Student: The nanobody covers a surface made mostly of loops, with a few strand residues, on an S26 family signal peptidase from Ferrimicrobium sp.

The target is: MRRRARLALSLPSLVMASGALAWAMVQRYEVVGDSMCPTLTHGDRLLVLKWRWVPVGRILVLQDSHSDDPFIKRLVRRSHSSIWVEGDNSLGSTDSRQLGWFSNKSVVGWAIYRYYPSSRAGSLIGE

The starting binder is: DVQLVESGGGLVQPGGSLRLSCAASESNLSGYAVAWYRQGPGEQRELVAVISASGRTQYADSVKGRFTISRDNAKNMVYLLMSNLRPEDTAVYYCNRSPRYPWGQGTQVTVSS

Modelled complex:
């Protein structure tokens, strides 16, 4: 029997469309400061997937309305519309422990890969 | 082995000193920040000291002036020199490069008269 049109889109078109979407959803960030030490250090360069619904325990990039610069923290807990975030360096991080819950709307994305320096390049998903 | 190995703990009298060592068998620690943590009986693990890849250091207030974290990249080692030890420093000490990286067995430090 002939297959239905669920495969009617050409594979090259799907690959190009998926590639364009993936490119649009990825952004580069540079780590500034030590709030995520030892996990991340100043000067690390990251790929960030612009995706708001990130698993607990993962590294987020955040931007709220009161800060000029984005910042990087770990997602520790999530409620329905709010997140509790902490830097891995409790000695040098200002985070939810001082500021309370952040809106989920503050999430820019999920830091998924360190691409620089090349000697420490690798996935951050298990970090 | 993917975990870091702690050593150098022991029993010491108050006011004494110990140097803890942190070694990696399968990874190069140069280029990574490394932190020392401790966990006392019935307590949560707490961050004690951090050393960046470039050698910048930070310390918990409870240990400032008494503990020194250092690194020797040629030997692939990180150290925690503990001086003027107090009974409240009694804990299992751990080193790690990320809280999600596998934890070692730790090294016991006991400060008792």
């Amino acid at each position: 029997m002939r297959r239905r049109a669920r495969l009617a889109l050409s594979l090259p078109s799907l690959v190009m469309a998926s590639g364009a979407l993936a490119w649009a959803m990825v952004q580069r960030y540079e780590v500034v400061g030590d709030s995520m030490c030892p996990t991340l250090t100043h000067g690390d360069r990251l790929l960030v997937l612009k995706w708001r619904w990130v698993p607990v325990g993962r590294i987020l990039v955040l931007q709220d309305s009161h800060s000029d610069d984005p910042f990087i923290k770990r997602l520790v807990r999530r409620s329905h519309s709010s997140i509790w975030v902490e830097g891995d360096n409790s000695l040098g991080s200002t985070d939810s422990r001082q500021l309370g819950w952040f809106s989920n709307k503050s999430v820019v994305g999920w830091a998924i890969y360190r691409y620089y320096p090349s000697s420490r390049a690798g996935s951050l998903i298990g970090e | 082995d993917v975990q870091l190995v702690e050593s150098g703990g022991g029993l010491v009298q108050p006011g004494g000193s110990l140097r803890l060592s942190c070694a990696a068998s399968e990874s190069n620690l140069s280029g990574y920040a490394v932190a020392w943590y401790r966990q006392g009986p019935g307590e949560q693990r707490e961050l004690v000291a951090v050393i960046s890849a470039s050698g910048r250091t930070q310390y918990a207030d409870s240990v400032k002036g008494r503990f020194t974290i250092s690194r020797d990249n040629a030997k692939n080692m990180v150290y925690l020199l503990m001086s003027n030890l107090r009974p409240e420093d009694t804990a299992v000490y751990y080193c790690n490069r990320s809280p999600r990286y596998p934890w070692g067995q730790g090294t016991q430090v006991t400060v008792s008269s």

How do we judge each variant?

Tutor: Against the current lead, the best design so far. Every structure and outcome here is a computed prediction, not a measurement. Numbering runs sequentially along each chain, without an antibody scheme.

Student: The binder's Ala35, in CDR1, rests against the target's Pro38. What does Ala35 to Met do?

Tutor: That variant is predicted to bind far more weakly, with no reliable placement on the target. Methionine is probably too long for the space.

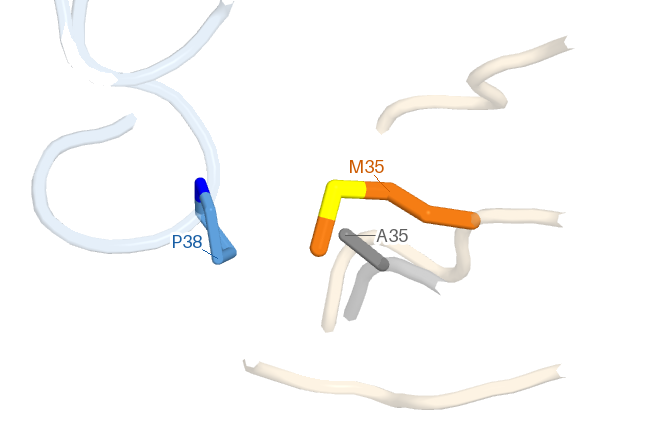
Ala35 to Met beside target Pro38, with the old side chain gray, the new one orange and target residues blue. These views use one predicted model apiece and draw its polar contacts as dashes; the text follows the consensus of the predictions, so the two can differ.

Student: And Ala35 to Ile, at the same contact?

Tutor: Predicted binding is again much weaker, and the pose is uncertain. A branched side chain seems to crowd target Pro38 too, so alanine stays.

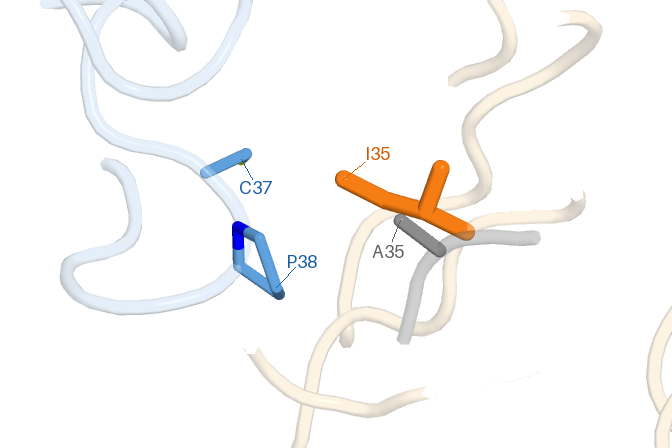
Ala35 to Ile near target Cys37 and Pro38.

Student: In CDR3, Arg100 hydrogen-bonds to the backbone of target Gly57 and touches Glu127, but lies near the target's positive Arg58 and Arg74. What about Arg100 to Glu?

Tutor: It is predicted to bind more weakly, without a dependable pose. Reversing the charge looks attractive, but glutamate cannot donate that hydrogen bond and may repel target Glu127.

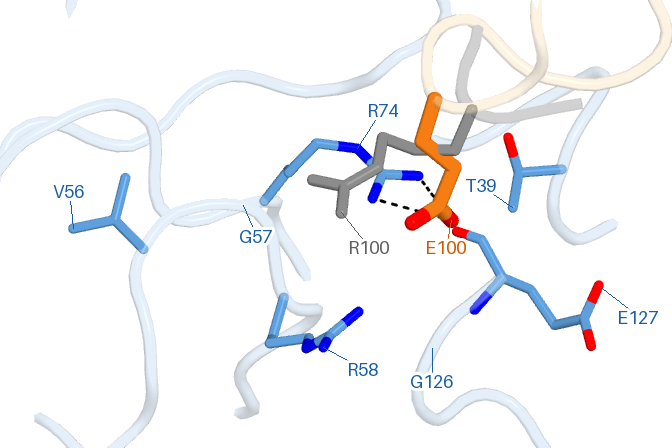
Arg100 to Glu among target Gly57, Arg58, Arg74 and Glu127.

Student: The binder's Ala33 also sits on target Pro38. How does Ala33 to Ile fare?

Tutor: Far weaker binding is predicted, and no clear arrangement emerges. The added bulk likely holds CDR1 away from the target loop.

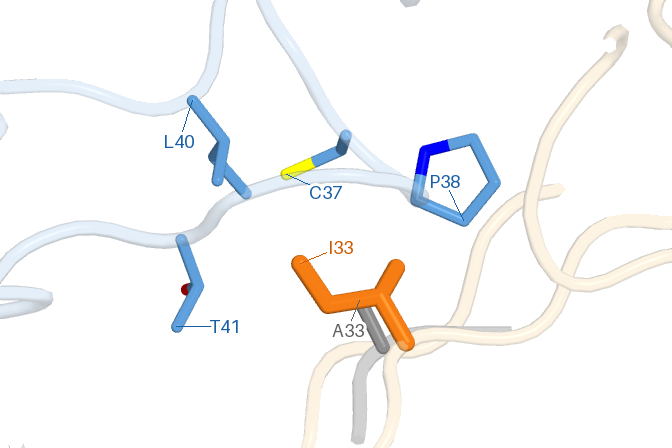
Ala33 to Ile near target Cys37, Pro38 and Thr41.

Student: Gln58, in CDR2, hydrogen-bonds to target Asn89. What happens with Gln58 to Asn?

Tutor: This variant is predicted to bind more tightly and becomes the current lead. Asn58 keeps the bond and adds contact with target Leu91, while binder Ala53 gains packing and a backbone hydrogen bond with target Thr41. The shorter amide may let CDR2 settle closer.

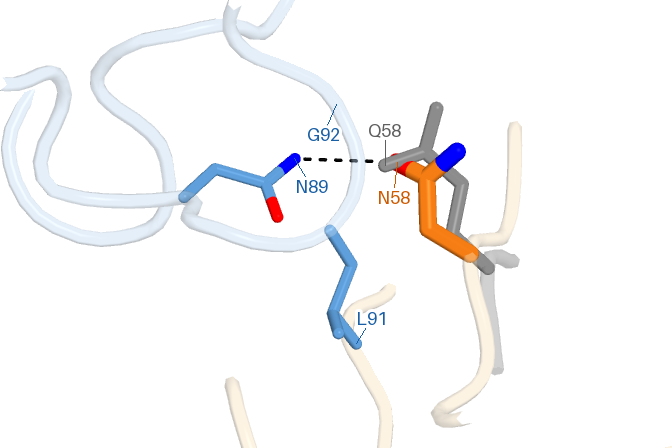
Gln58 to Asn beside target Asn89, Leu91 and Gly92.

Student: Suppose we pair Asn58 to Leu, at that contact, with Tyr59 to Trp, where the tyrosine only grazes target Leu91?

Tutor: Together they are predicted to bind much more weakly, and the binder cannot be placed with confidence. Losing the amide's hydrogen bond or adding tryptophan's bulk could be responsible. Neither substitution is kept.

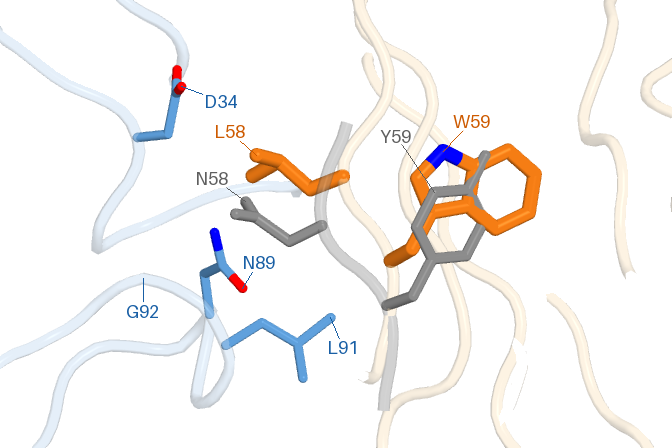
Asn58 to Leu and Tyr59 to Trp near target Asp34, Asn89 and Leu91.

Student: Arg97, in CDR3, shares a backbone-to-backbone hydrogen bond with target Thr39. What about Arg97 to Gly?

Tutor: Predicted binding is about the same, so the current lead stands. Gly97 loses the bond and hardly reaches the target, but binder Val50 now meets target Asn89, and binder Arg100 meets target Arg74. Those gains may offset the loss.

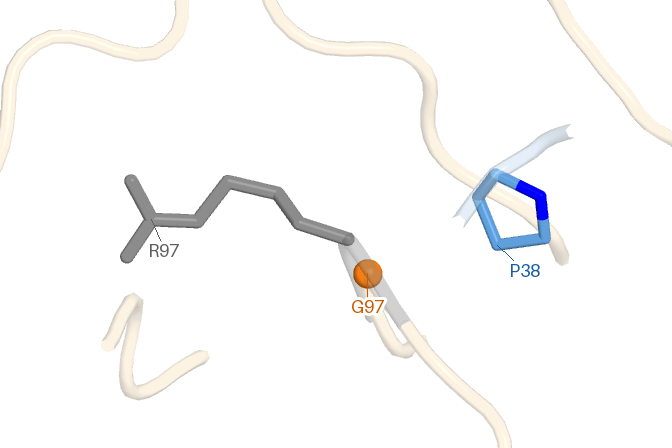
Arg97 to Gly near target Pro38.

Student: In the current lead, Ala33 touches target Cys37 as well as Pro38. What does Ala33 to Leu give?

Tutor: A variant predicted to bind far more weakly, with no trustworthy pose. As with isoleucine, lack of room is the likely cause.

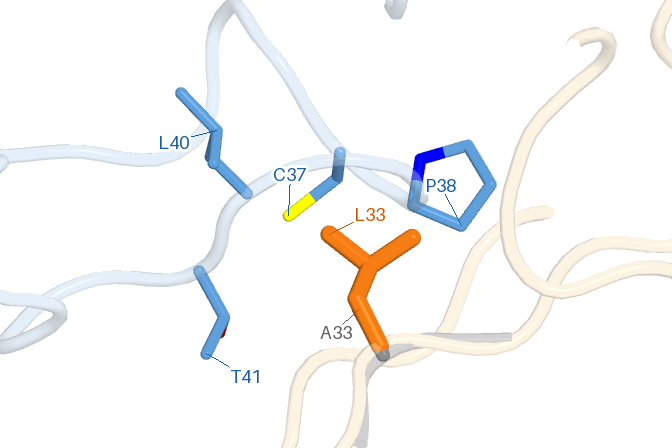
Ala33 to Leu, overlaid on the earlier design's pose, near target Cys37 and Pro38.

Student: And Arg100 to Lys, where the binder reaches target Gly57 and Glu127?

Tutor: It is predicted to bind about as tightly, and arginine stays. Lysine keeps the bond to target Gly57 and lies against Arg74, Gly126 and Glu127, though binder Pro99 loses contact with target Asp88. Either positive hydrogen-bond donor seems to serve in this setting.

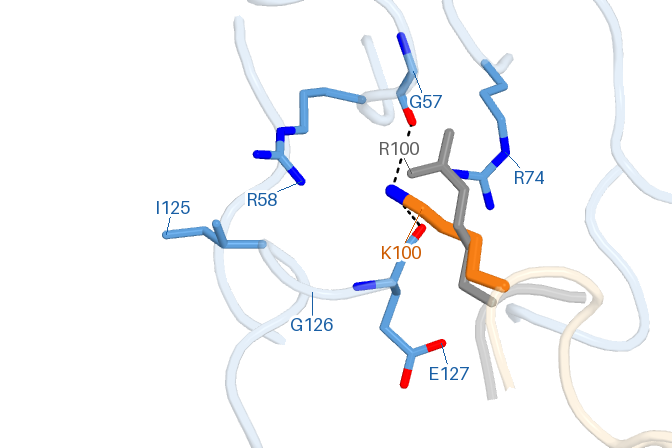
Arg100 to Lys among target Gly57, Arg74, Gly126 and Glu127.

Student: Binder Asn58 contacts target Asn89 and Leu91, and binder Arg97 still bonds to target Thr39. What about Asn58 to Tyr with Arg97 to Val?

Tutor: The pair is predicted to bind more tightly, and both substitutions enter the current lead. Tyr58 hydrogen-bonds to target Asp34 and lies across Asp34, Leu91 and Gly92, while Val97 only brushes target Pro38 and Thr39. Binder Val50 gains target Asn89 but leaves Cys37, and binder Ala53 and Ser98 lose their bonds to target Thr41 and Thr39, respectively. The ring's broad contact is a plausible explanation, but neither substitution appears alone.

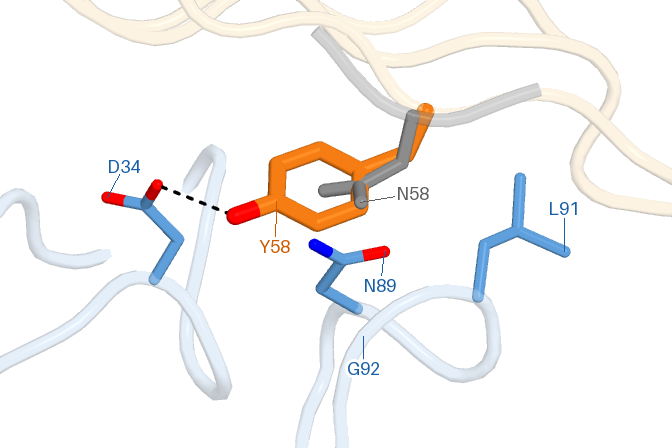
Asn58 to Tyr beside target Asp34, Asn89, Leu91 and Gly92.

Student: Pro99, in CDR3, leans on target Asp88. How does Pro99 to Val do?

Tutor: Tighter binding is predicted, making this the current lead. Val99 keeps that contact and adds a backbone hydrogen bond to target Thr39, perhaps because valine has the backbone NH that proline lacks. This apparently outweighs binder Ala53 and Tyr101 losing touch with target Thr41 and Glu127.

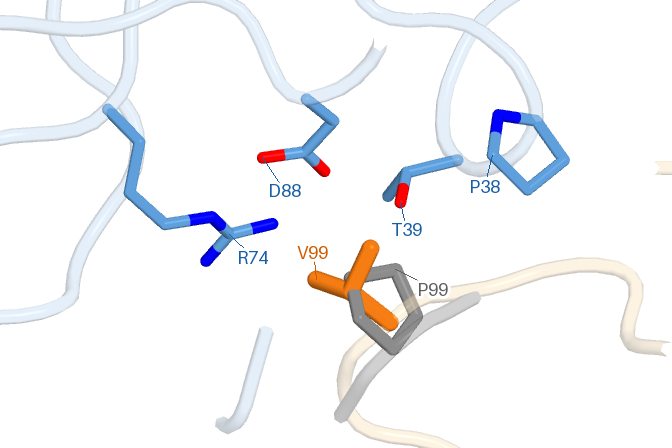
Pro99 to Val near target Thr39 and Asp88.

Student: Its neighbor Ser98 touches target Thr39 and hydrogen-bonds to Glu127. What about Ser98 to Leu?

Tutor: That is predicted to bind much more weakly, leaving the pose unresolved. Leucine removes the hydroxyl and probably overfills a small polar site.

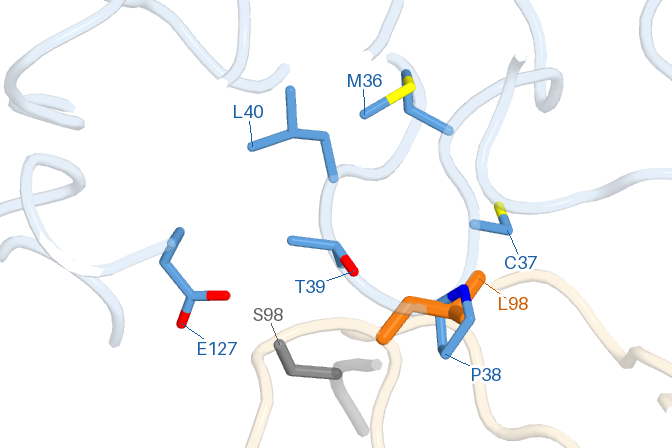
Ser98 to Leu, overlaid on the earlier design's pose, near target Thr39 and Glu127.

Student: What does Ala33 to Pro do against target Cys37 and Pro38?

Tutor: The variant is predicted to bind more weakly. Pro33 keeps both contacts, and it and binder Ala53 each reach target Thr41, so the contacts don't explain the drop. Proline may strain the CDR1 backbone.

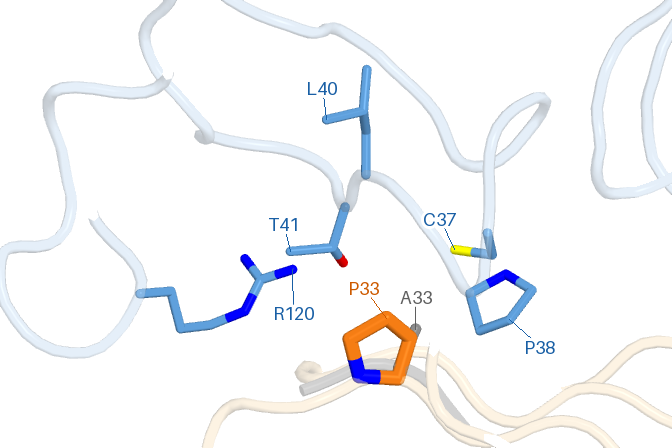
Ala33 to Pro near target Cys37, Pro38 and Thr41.

Student: Binder Val97 skims target Pro38 and Thr39, while binder Arg100 contacts target Gly57, Arg74 and Glu127. What about Val97 to Ala with Arg100 to Lys?

Tutor: The prediction is far weaker binding. Ala97 remains marginal, Lys100 retains only target Glu127, and binder Val99 loses target Thr39 and Asp88. Lysine alone makes little difference in an earlier lead, so the combination, or its new surroundings, may shift CDR3.

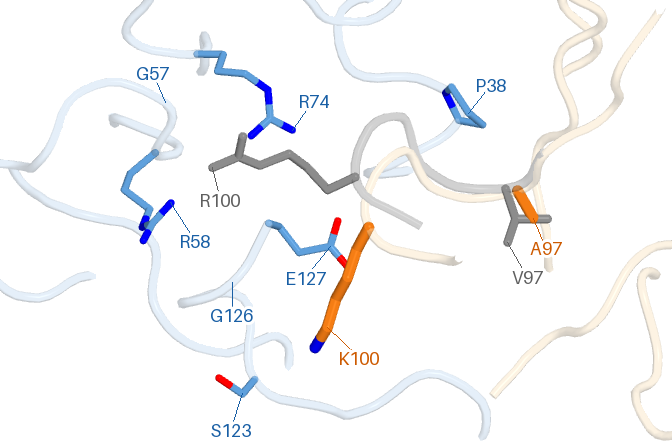
Val97 to Ala and Arg100 to Lys near target Pro38, Gly57, Arg74 and Glu127.

Student: Binder Val34 scarcely meets target Pro38, while binder Ala35 sits against it. What follows from Val34 to Met with Ala35 to Phe?

Tutor: This pair is predicted to bind far more weakly, with no credible placement. Crowding would fit the other substitutions at binder position 35, though Met34 may contribute.

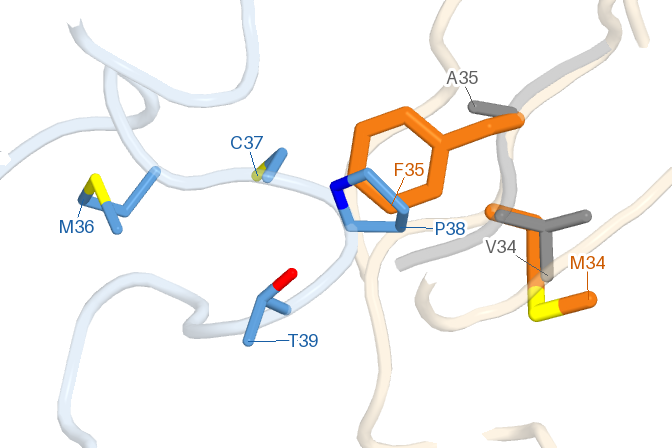
Val34 to Met and Ala35 to Phe, overlaid on the earlier design's pose, near target Pro38.

Student: Gly55, in CDR2, has no consistent target contact. What about Gly55 to Asp?

Tutor: It is predicted to bind more tightly and is carried forward. Asp55 makes no steady contact either, but binder Ala53 regains its packing against target Thr41. An indirect effect on the loop's shape is possible, though the contacts leave the cause open.

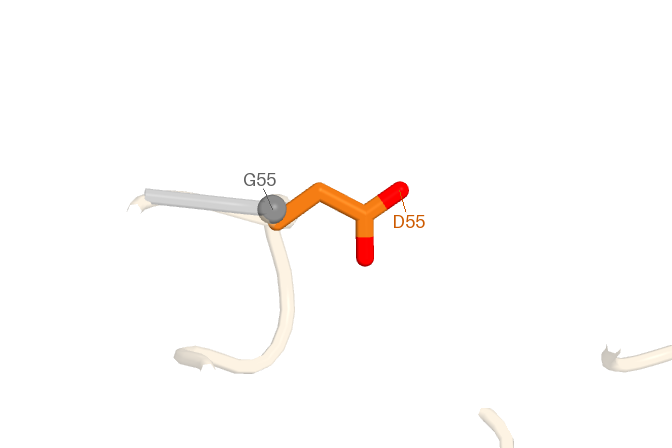
Gly55 to Asp, with no target residue close enough to draw.

Student: Which design is best overall?

Tutor: The one combining Gly55 to Asp, Gln58 to Tyr, Arg97 to Val and Pro99 to Val, which is predicted to bind far more tightly than the start.

Its sequence is: DVQLVESGGGLVQPGGSLRLSCAASESNLSGYAVAWYRQGPGEQRELVAVISASDRTYYADSVKGRFTISRDNAKNMVYLLMSNLRPEDTAVYYCNVSVRYPWGQGTQVTVSS

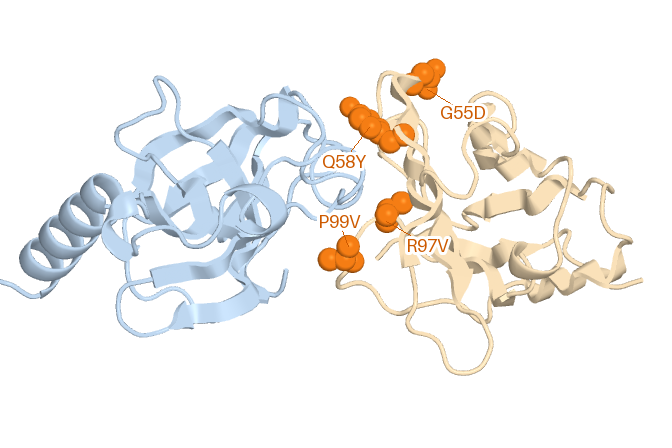
The final complex, with the target pale blue, the binder pale orange and side chains that differ from the start as orange spheres.

Student: So what does this target want from a binder?

Tutor: In CDR1, the predictions favor small alanines at 33 and 35 against target Pro38, with binder Gly31 and Tyr32 meeting target Arg120.

In CDR2, they favor a hydrogen-bonding side chain at 58 that also covers target Leu91, with tyrosine doing best when accompanied by binder Val97. Asp55 seems to help indirectly. Binder Arg56 keeps its salt bridge to target Asp34, and binder Leu47 and Val50 cover target Asn89.

In CDR3, they favor a small polar Ser98 facing target Glu127, a backbone at 99 that can bond to target Thr39, and a positive donor at 100, preferably arginine, reaching target Gly57.

They disfavor bulk at binder positions 33, 35 and 98, proline at 33 and glutamate at 100, as well as Leu58 paired with Trp59 and Ala97 paired with Lys100.